A lone tryptophan marks one edge of the binding site on this target, a DUF3572 family protein from Ancylobacter. The rest of the site is largely helical, mixing nonpolar patches with charged side chains.

Target sequence: MLDPRPINRDRAEWIAIAVLGSIAKDPSRLERFLTVTGIAPRAVRVLADDERFLAGVVDYVAEDPALVAIILSELSLHPADLSMAQYALRKPKREEPSSNVVRLPIPPRRVK

Starting minibinder, 76 residues: PNLSPRERRIARRFRRRYRGSGYSAEEIASFEGDISIEELRRDILEWALRKLRRLGSTDPENQRIYRILMRMYRSL

A model of the two together, with the target as the first chain:
Amino acid sequence: MLDPRPINRDRAEWIAIAVLGSIAKDPSRLERFLTVTGIAPRAVRVLADDERFLAGVVDYVAEDPALVAIILSELSLHPADLSMAQYALRKPKREEPSSNVVRLPIPPRRVK
Amino acid sequence: PNLSPRERRIARRFRRRYRGSGYSAEEIASFEGDISIEELRRDILEWALRKLRRLGSTDPENQRIYRILMRMYRSL
């Protein structure tokens, strides 16, 4: 209850990354995430640097009250923290018409 | 893929969120290689810790989040 912080995009990003980590902590939680989202296991690391992916992760958790309760407890967060992160990440970081808007690696045609 | 109606809605919203990442849903589903859940859990937590360290922060709340993630990683 300690700190009624304003909207903070940096903190929202930290929360989203932590939420993904909390999903990954538990094997069943992670398997369910992959099943529901349809994401190939190796794609998670590639997508994780994308703000839209992180926003999706927060939305995924927010849609499941049981999962919300677990993750808030594990991360010692207030419900308002998760709501703030969800709201803050709805907005694109910033439109950059530069040639390098997305910093994902080349598609995963690694060991073939 | 026996998803409930609610889970299907969640999946659609999720895919909409990352569509602008430069990968199609088909491409994301076709990434090569089966990785064990145990290896993937470690991989994700290692990535998260590295990412947060690179971002850096003097905010005590962010530093607390980092320490919680470190404990999770150590518990794997």
């Amino acid at each position: 209850m300690l700190d009624p912080r304003p909207i903070n995009r940096d903190r929202a990003e930290w929360i989203a990354i932590a939420v993904l980590g909390s999903i990954a902590k538990d094997p069943s939680r992670l398997e369910r995430f992959l099943t529901v989202t349809g994401i190939a296991p190796r794609a998670v690391r590639v997508l994780a640097d994308d703000e839209r992916f992180l926003a999706g992760v927060v939305d995924y958790v927010a849609e499941d009250p049981a999962l919300v309760a677990i993750i808030l407890s594990e991360l010692s967060l207030h419900p308002a923290d998760l709501s703030m992160a969800q709201y803050a990440l709805r907005k694109p970081k910033r439109e950059e018409p530069s040639s390098n808007v997305v910093r994902l690696p080349i598609p995963p045609r690694r060991v073939k | 893929p026996n998803l409930s109606p609610r889970e299907r809605r969640i999946a659609r919203r999720f895919r909409r969120r990352y569509r602008g990442s430069g990968y199609s849903a088909e491409e994301i589903a076709s990434f090569e290689g089966d990785i064990s859940i145990e290896e993937l859990r470690r991989d994700i937590l290692e990535w998260a810790l590295r990412k947060l360290r690179r971002l850096g922060s003097t905010d005590p709340e962010n530093q607390r989040i980092y320490r919680i993630l470190m404990r999770m990683y150590r518990s794997l």

Nothing here is measured: every structure and outcome is a computed prediction. Each variant makes replacements in the baseline, the best binder so far.

## E32K+E61N

Binder E32 only brushes the target, while E61 forms a salt bridge with target R11. Does E32K+E61N improve or worsen predicted binding?

Neither, so the baseline stays. The bridge disappears, but binder N62 gains a hydrogen bond to target R11, which may compensate.

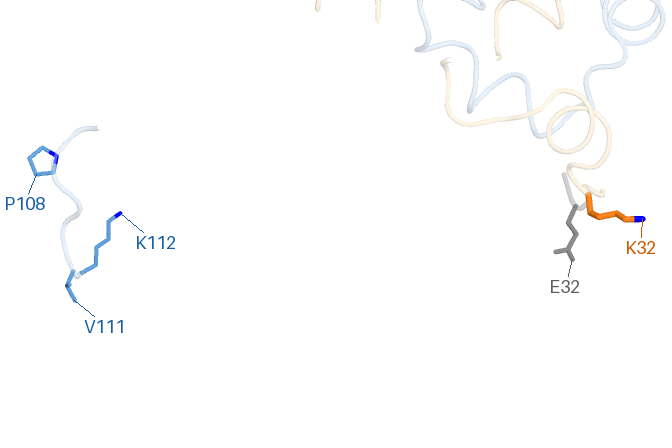
E32K, with the old side chain gray, the new one orange, and target P108, V111 and K112 blue. Here and below, any dashes link polar atoms that lie close in one sampled model; some don't hold up in repeat predictions, and the text doesn't count them.

## Y23W+N62S

Binder Y23 rests on target V46, and binder N62 on the tryptophan, W14. Would switching to Y23W+N62S improve the design?

No, the predicted move is sideways. The new ring shifts to target R103 and I106, perhaps an even trade, and serine still reaches target W14.

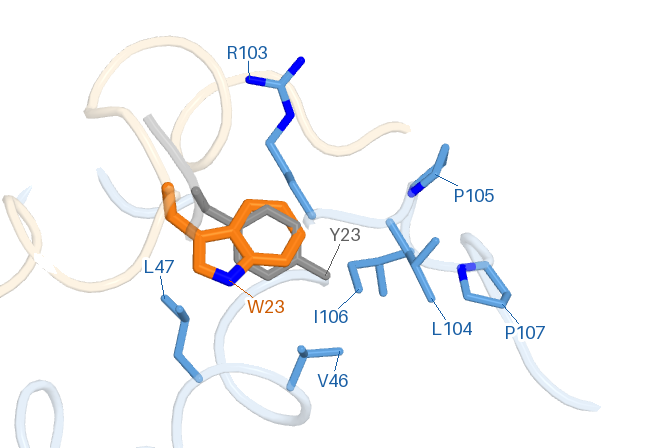
Y23W with target V46, L47, R103 and I106.

## L52F+I68P

Binder L52 meets target W14 and I17, and binder I68 meets target L75. Is L52F+I68P bad news?

Yes, predicted binding suffers. Both positions keep their partners, but binder L55 and S57 lose contacts. Proline may strain the fourth helix, or phenylalanine may crowd its neighbours.

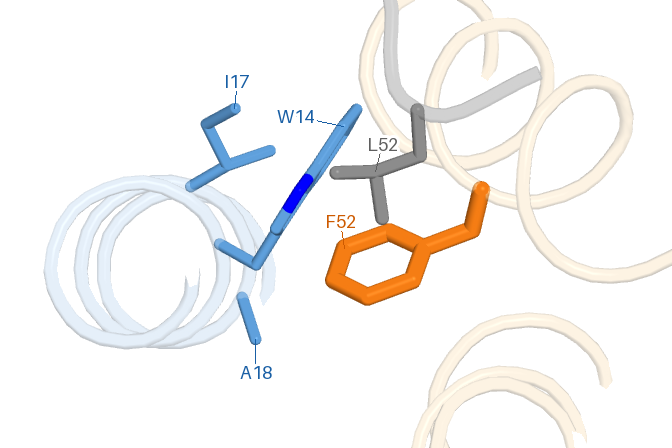
L52F with target W14, I17 and A18.

## A11R+I28V

Binder A11 touches target V36, while binder I28 lies against target I39 and L47 and shares a backbone hydrogen bond with A40. Does A11R+I28V help or hurt?

It helps predicted binding and becomes the baseline. Arginine hydrogen-bonds to the backbone of target T35 and V36, valine keeps the A40 bond, and binder S21 now bonds to target D50. These added bonds may explain the gain, though neither replacement is tested alone.

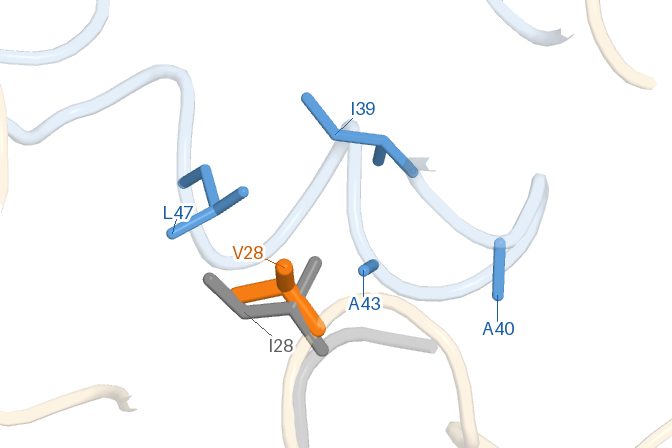
I28V with target I39, A40, A43 and L47.

## Y18F+F31W

Binder Y18 grazes target R52 and F53, and binder F31 covers target R42, A43 and V46. Would Y18F+F31W be a step up?

No, the prediction is about level. Phenylalanine settles against target L47 and F53, and tryptophan adds I106 and P107. Losing binder S21's hydrogen bond may offset this packing.

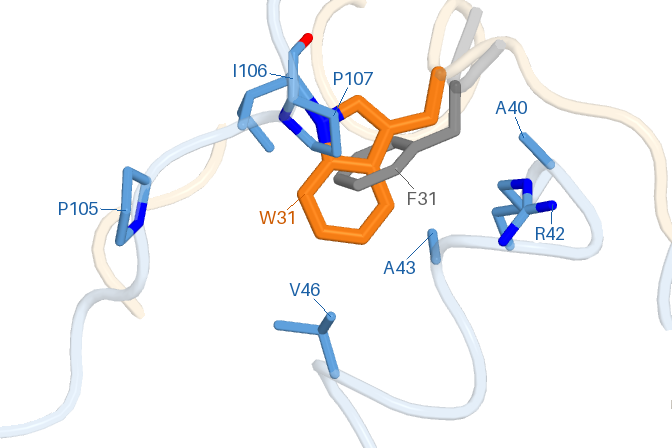
F31W with target R42, A43, V46, I106 and P107.

## F14Y+D34E

Binder F14 nestles among target F33, T37, I39, F53, G56 and V57, and binder D34 makes a backbone hydrogen bond with target R42. Does F14Y+D34E spell trouble?

Yes, modelled binding weakens. Tyrosine loses target F33 and V57, and glutamate loses the R42 bond. A hydroxyl probably suits this nonpolar pocket poorly, but either replacement could be responsible.

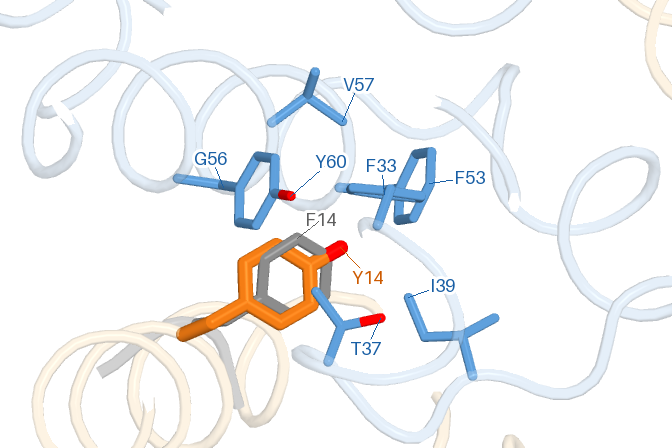
F14Y with target F33, T37, I39, F53 and V57.

## I37L+N62R

Binder I37 contacts target P27, L30 and E31, while binder N62 leans on target W14. Which way does I37L+N62R move predicted binding?

Neither way. Leucine keeps target P27 and L30, and arginine stays against W14. Nearby contacts rearrange, with gains and losses apparently balancing.

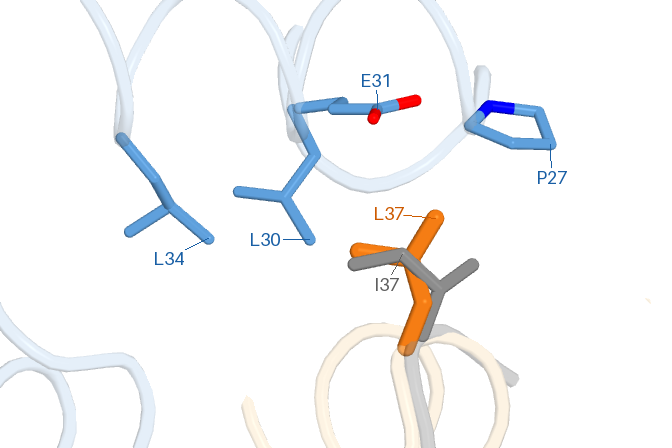
I37L with target P27, L30, E31 and L34.

## L55M

Binder L55, on the third helix, sits against target E13 and W14. Would adopting L55M improve on the baseline?

No, it is predicted to be a lateral change. Methionine touches the same pair, suggesting that either nonpolar side chain can serve.

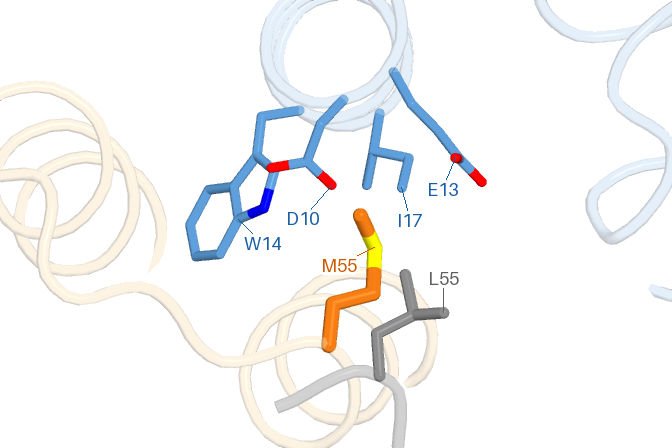
L55M with target D10, E13, W14 and I17.

## R41F+L69M

Binder R41 touches target P27 and hydrogen-bonds to the backbone of A24 and K25. Binder L69 faces target A18 and G21. Is R41F+L69M bad for binding?

Yes, predicted binding falls sharply. Phenylalanine touches only target A24 and cannot replace arginine's hydrogen bonds. Methionine keeps leucine's partners but may fit them less well, so both could contribute.

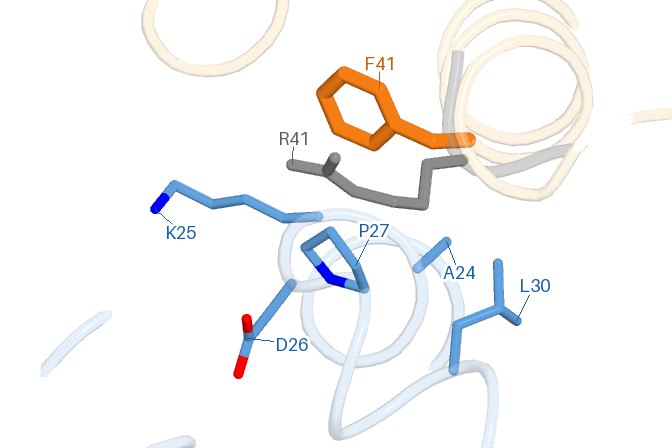
R41F with target A24, K25 and P27.

## Y66F+M72F

Binder Y66 skims target W14, and binder M72 lies along target S22, K25 and E74. Does Y66F+M72F strengthen or weaken binding?

It looks neutral in the prediction. Binder F66 remains peripheral, and F72 keeps methionine's contacts while adding target L75, apparently to little benefit.

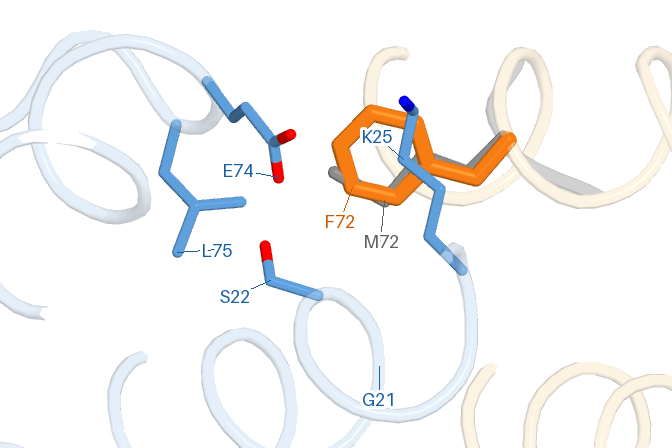
M72F with target S22, K25, E74 and L75.

## I35Y+K51L

Binder I35 meets target P41 and R42. Binder K51 rests on target I17 and forms a salt bridge with D49. Would I35Y+K51L make a better baseline?

No, it is a predicted setback. Leucine reaches target A48 but forfeits the bridge, and tyrosine loses R42. Binder V28's backbone bond to target A40 also goes, so lost polar contacts are a plausible cause.

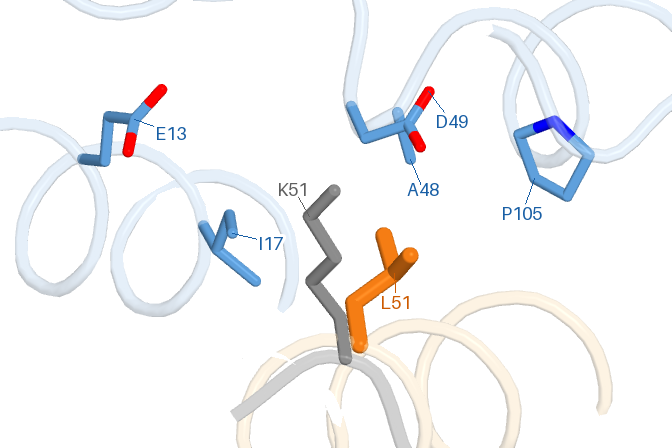
K51L with target I17, A48 and D49.

## Y18F+L69W

Binder Y18 lightly touches target R52 and F53, while binder L69 sits over target A18 and G21. Does Y18F+L69W do harm?

Yes, modelled binding is far worse. Phenylalanine gains nonpolar contacts and tryptophan keeps leucine's partners, but binder S21 and R41 lose hydrogen bonds. Since Y18F also appears in a neutral variant, suspicion falls on tryptophan, which may wedge the helices apart.

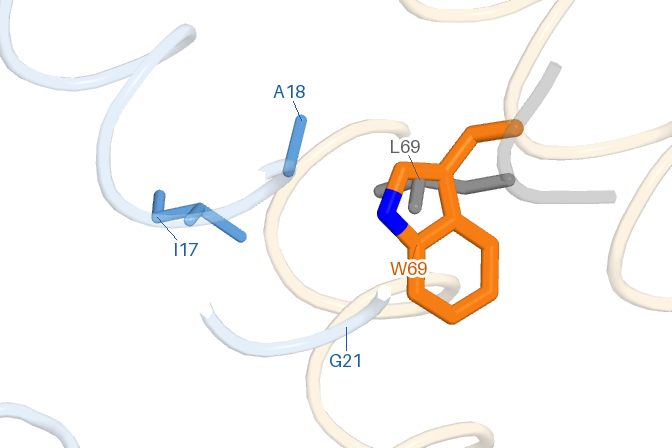
L69W with target I17, A18 and G21.

## F14H

Binder F14 fills the pocket lined by target F33, I39, F53 and V57. Does F14H improve or worsen predicted binding?

It worsens it. Histidine hydrogen-bonds to the backbone of target G56 but loses all those nonpolar partners. As with tyrosine, a more polar ring seems a poor match.

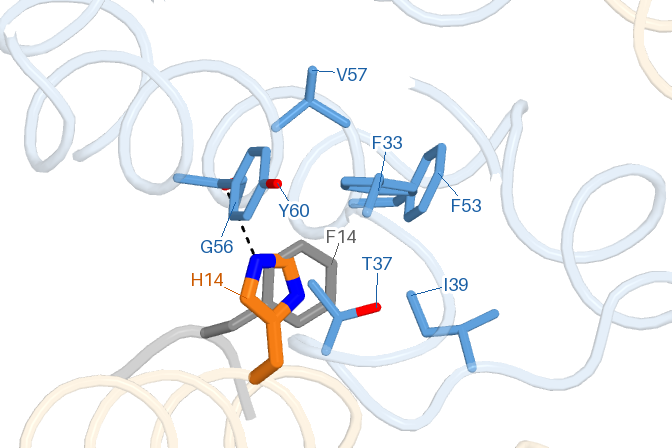
F14H with target F33, I39, F53, G56 and V57.

## E32I+L76H

Binder loop residues E32 and L76 make only glancing contact with target R42 and K25, respectively. Would moving to E32I+L76H pay off?

No, predicted binding drops. Position 32 gains a backbone hydrogen bond with target R42, and histidine finds no lasting partner. Binder V28 loses its bond to target A40, but the local contacts offer no clear explanation.

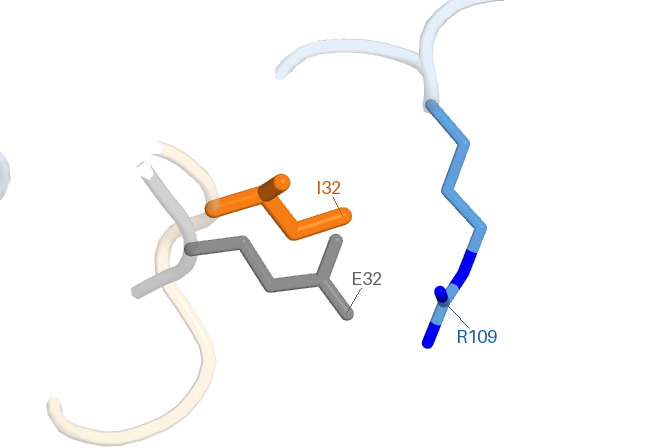
E32I with target R109.

## R17I+F31Y

Binder R17 forms a salt bridge with target D59 and lies near target R90. Binder F31 covers target R42, A43 and V46. Is R17I+F31Y bad news?

No, good news: predicted binding rises, and this becomes the baseline. Isoleucine meets target R52 and F53, and tyrosine meets R42 and R109. New packing and relief of repulsion from target R90 may outweigh the lost bridge, though the two replacements' effects cannot be separated.

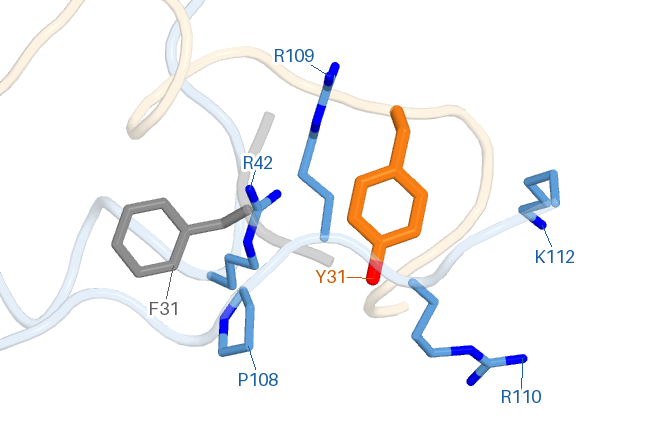
F31Y with target R42 and R109, the old binder laid onto the new pose.

## S21M

Binder S21, on the first helix, hydrogen-bonds to target D50. Does S21M help or hinder?

It improves predicted binding and is carried forward. Methionine gives up the bond to lie against target L47 and D50, while binder Y18 gains a hydrogen bond to the backbone of target T37. The longer, nonpolar side chain probably covers this patch better.

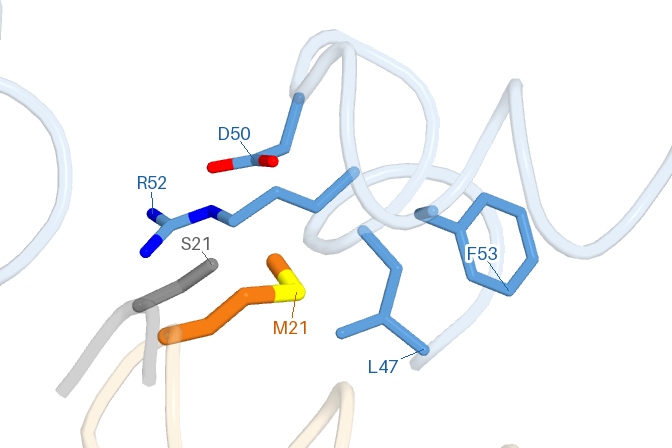
S21M with target L47, D50, R52 and F53.

## Y23I

Binder Y23 now contacts target V46, L47 and I106 and hydrogen-bonds to the backbone of V102. Would trading the baseline for Y23I be an improvement?

No, predicted binding is about the same, and the baseline stays. Isoleucine scarcely reaches target V46 and L47, suggesting that tyrosine's contacts are dispensable.

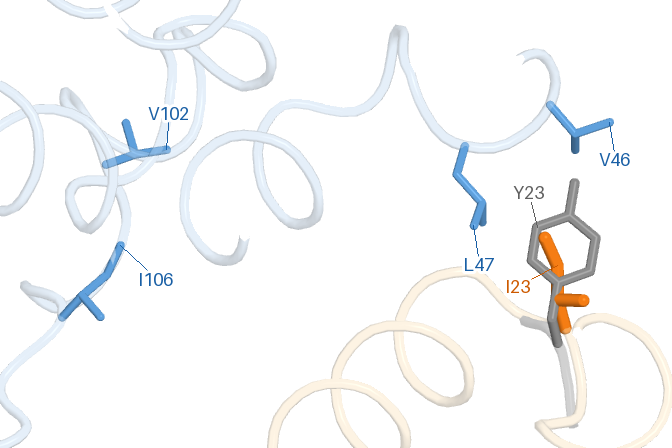
Y23I with target V46, L47, V102 and I106.

## What this target wants

The best design carries A11R+R17I+S21M+I28V+F31Y and is predicted to bind far better than the start, with a confidently modelled interface.

Final sequence: PNLSPRERRIRRRFRRIYRGMGYSAEEVASYEGDISIEELRRDILEWALRKLRRLGSTDPENQRIYRILMRMYRSL

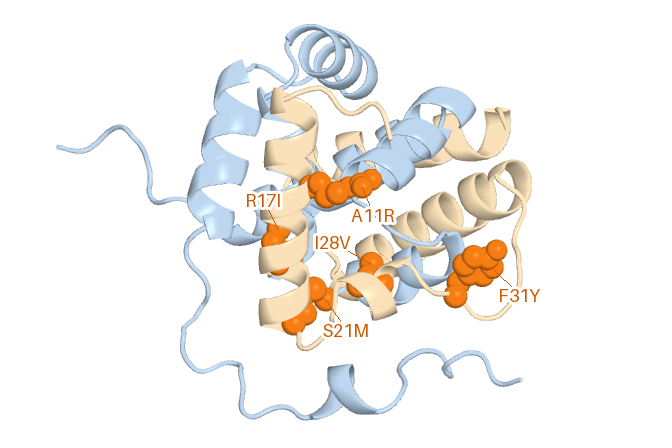
The final complex, with the target pale blue, the binder pale orange, and side chains that differ from the start as orange spheres.

The predictions favor phenylalanine at binder position 14, in the pocket beside target F53, and methionine at 21, against target L47. On evidence from paired replacements, they also favor arginines at binder positions 11 and 41 to bond with the target's backbone, isoleucine at 17, valine at 28 and tyrosine at 31. With the same caveat, they support keeping binder I35, the K51 salt bridge, and L69 opposite the small target residues A18 and G21.

Binder positions 23, 55 and 62 appear tolerant of the alternatives tried. The predictions argue against polar rings at 14 and, less certainly, against aromatic rings at 41 or 69, proline in the fourth helix, and changes that disturb the backbone bond to target A40.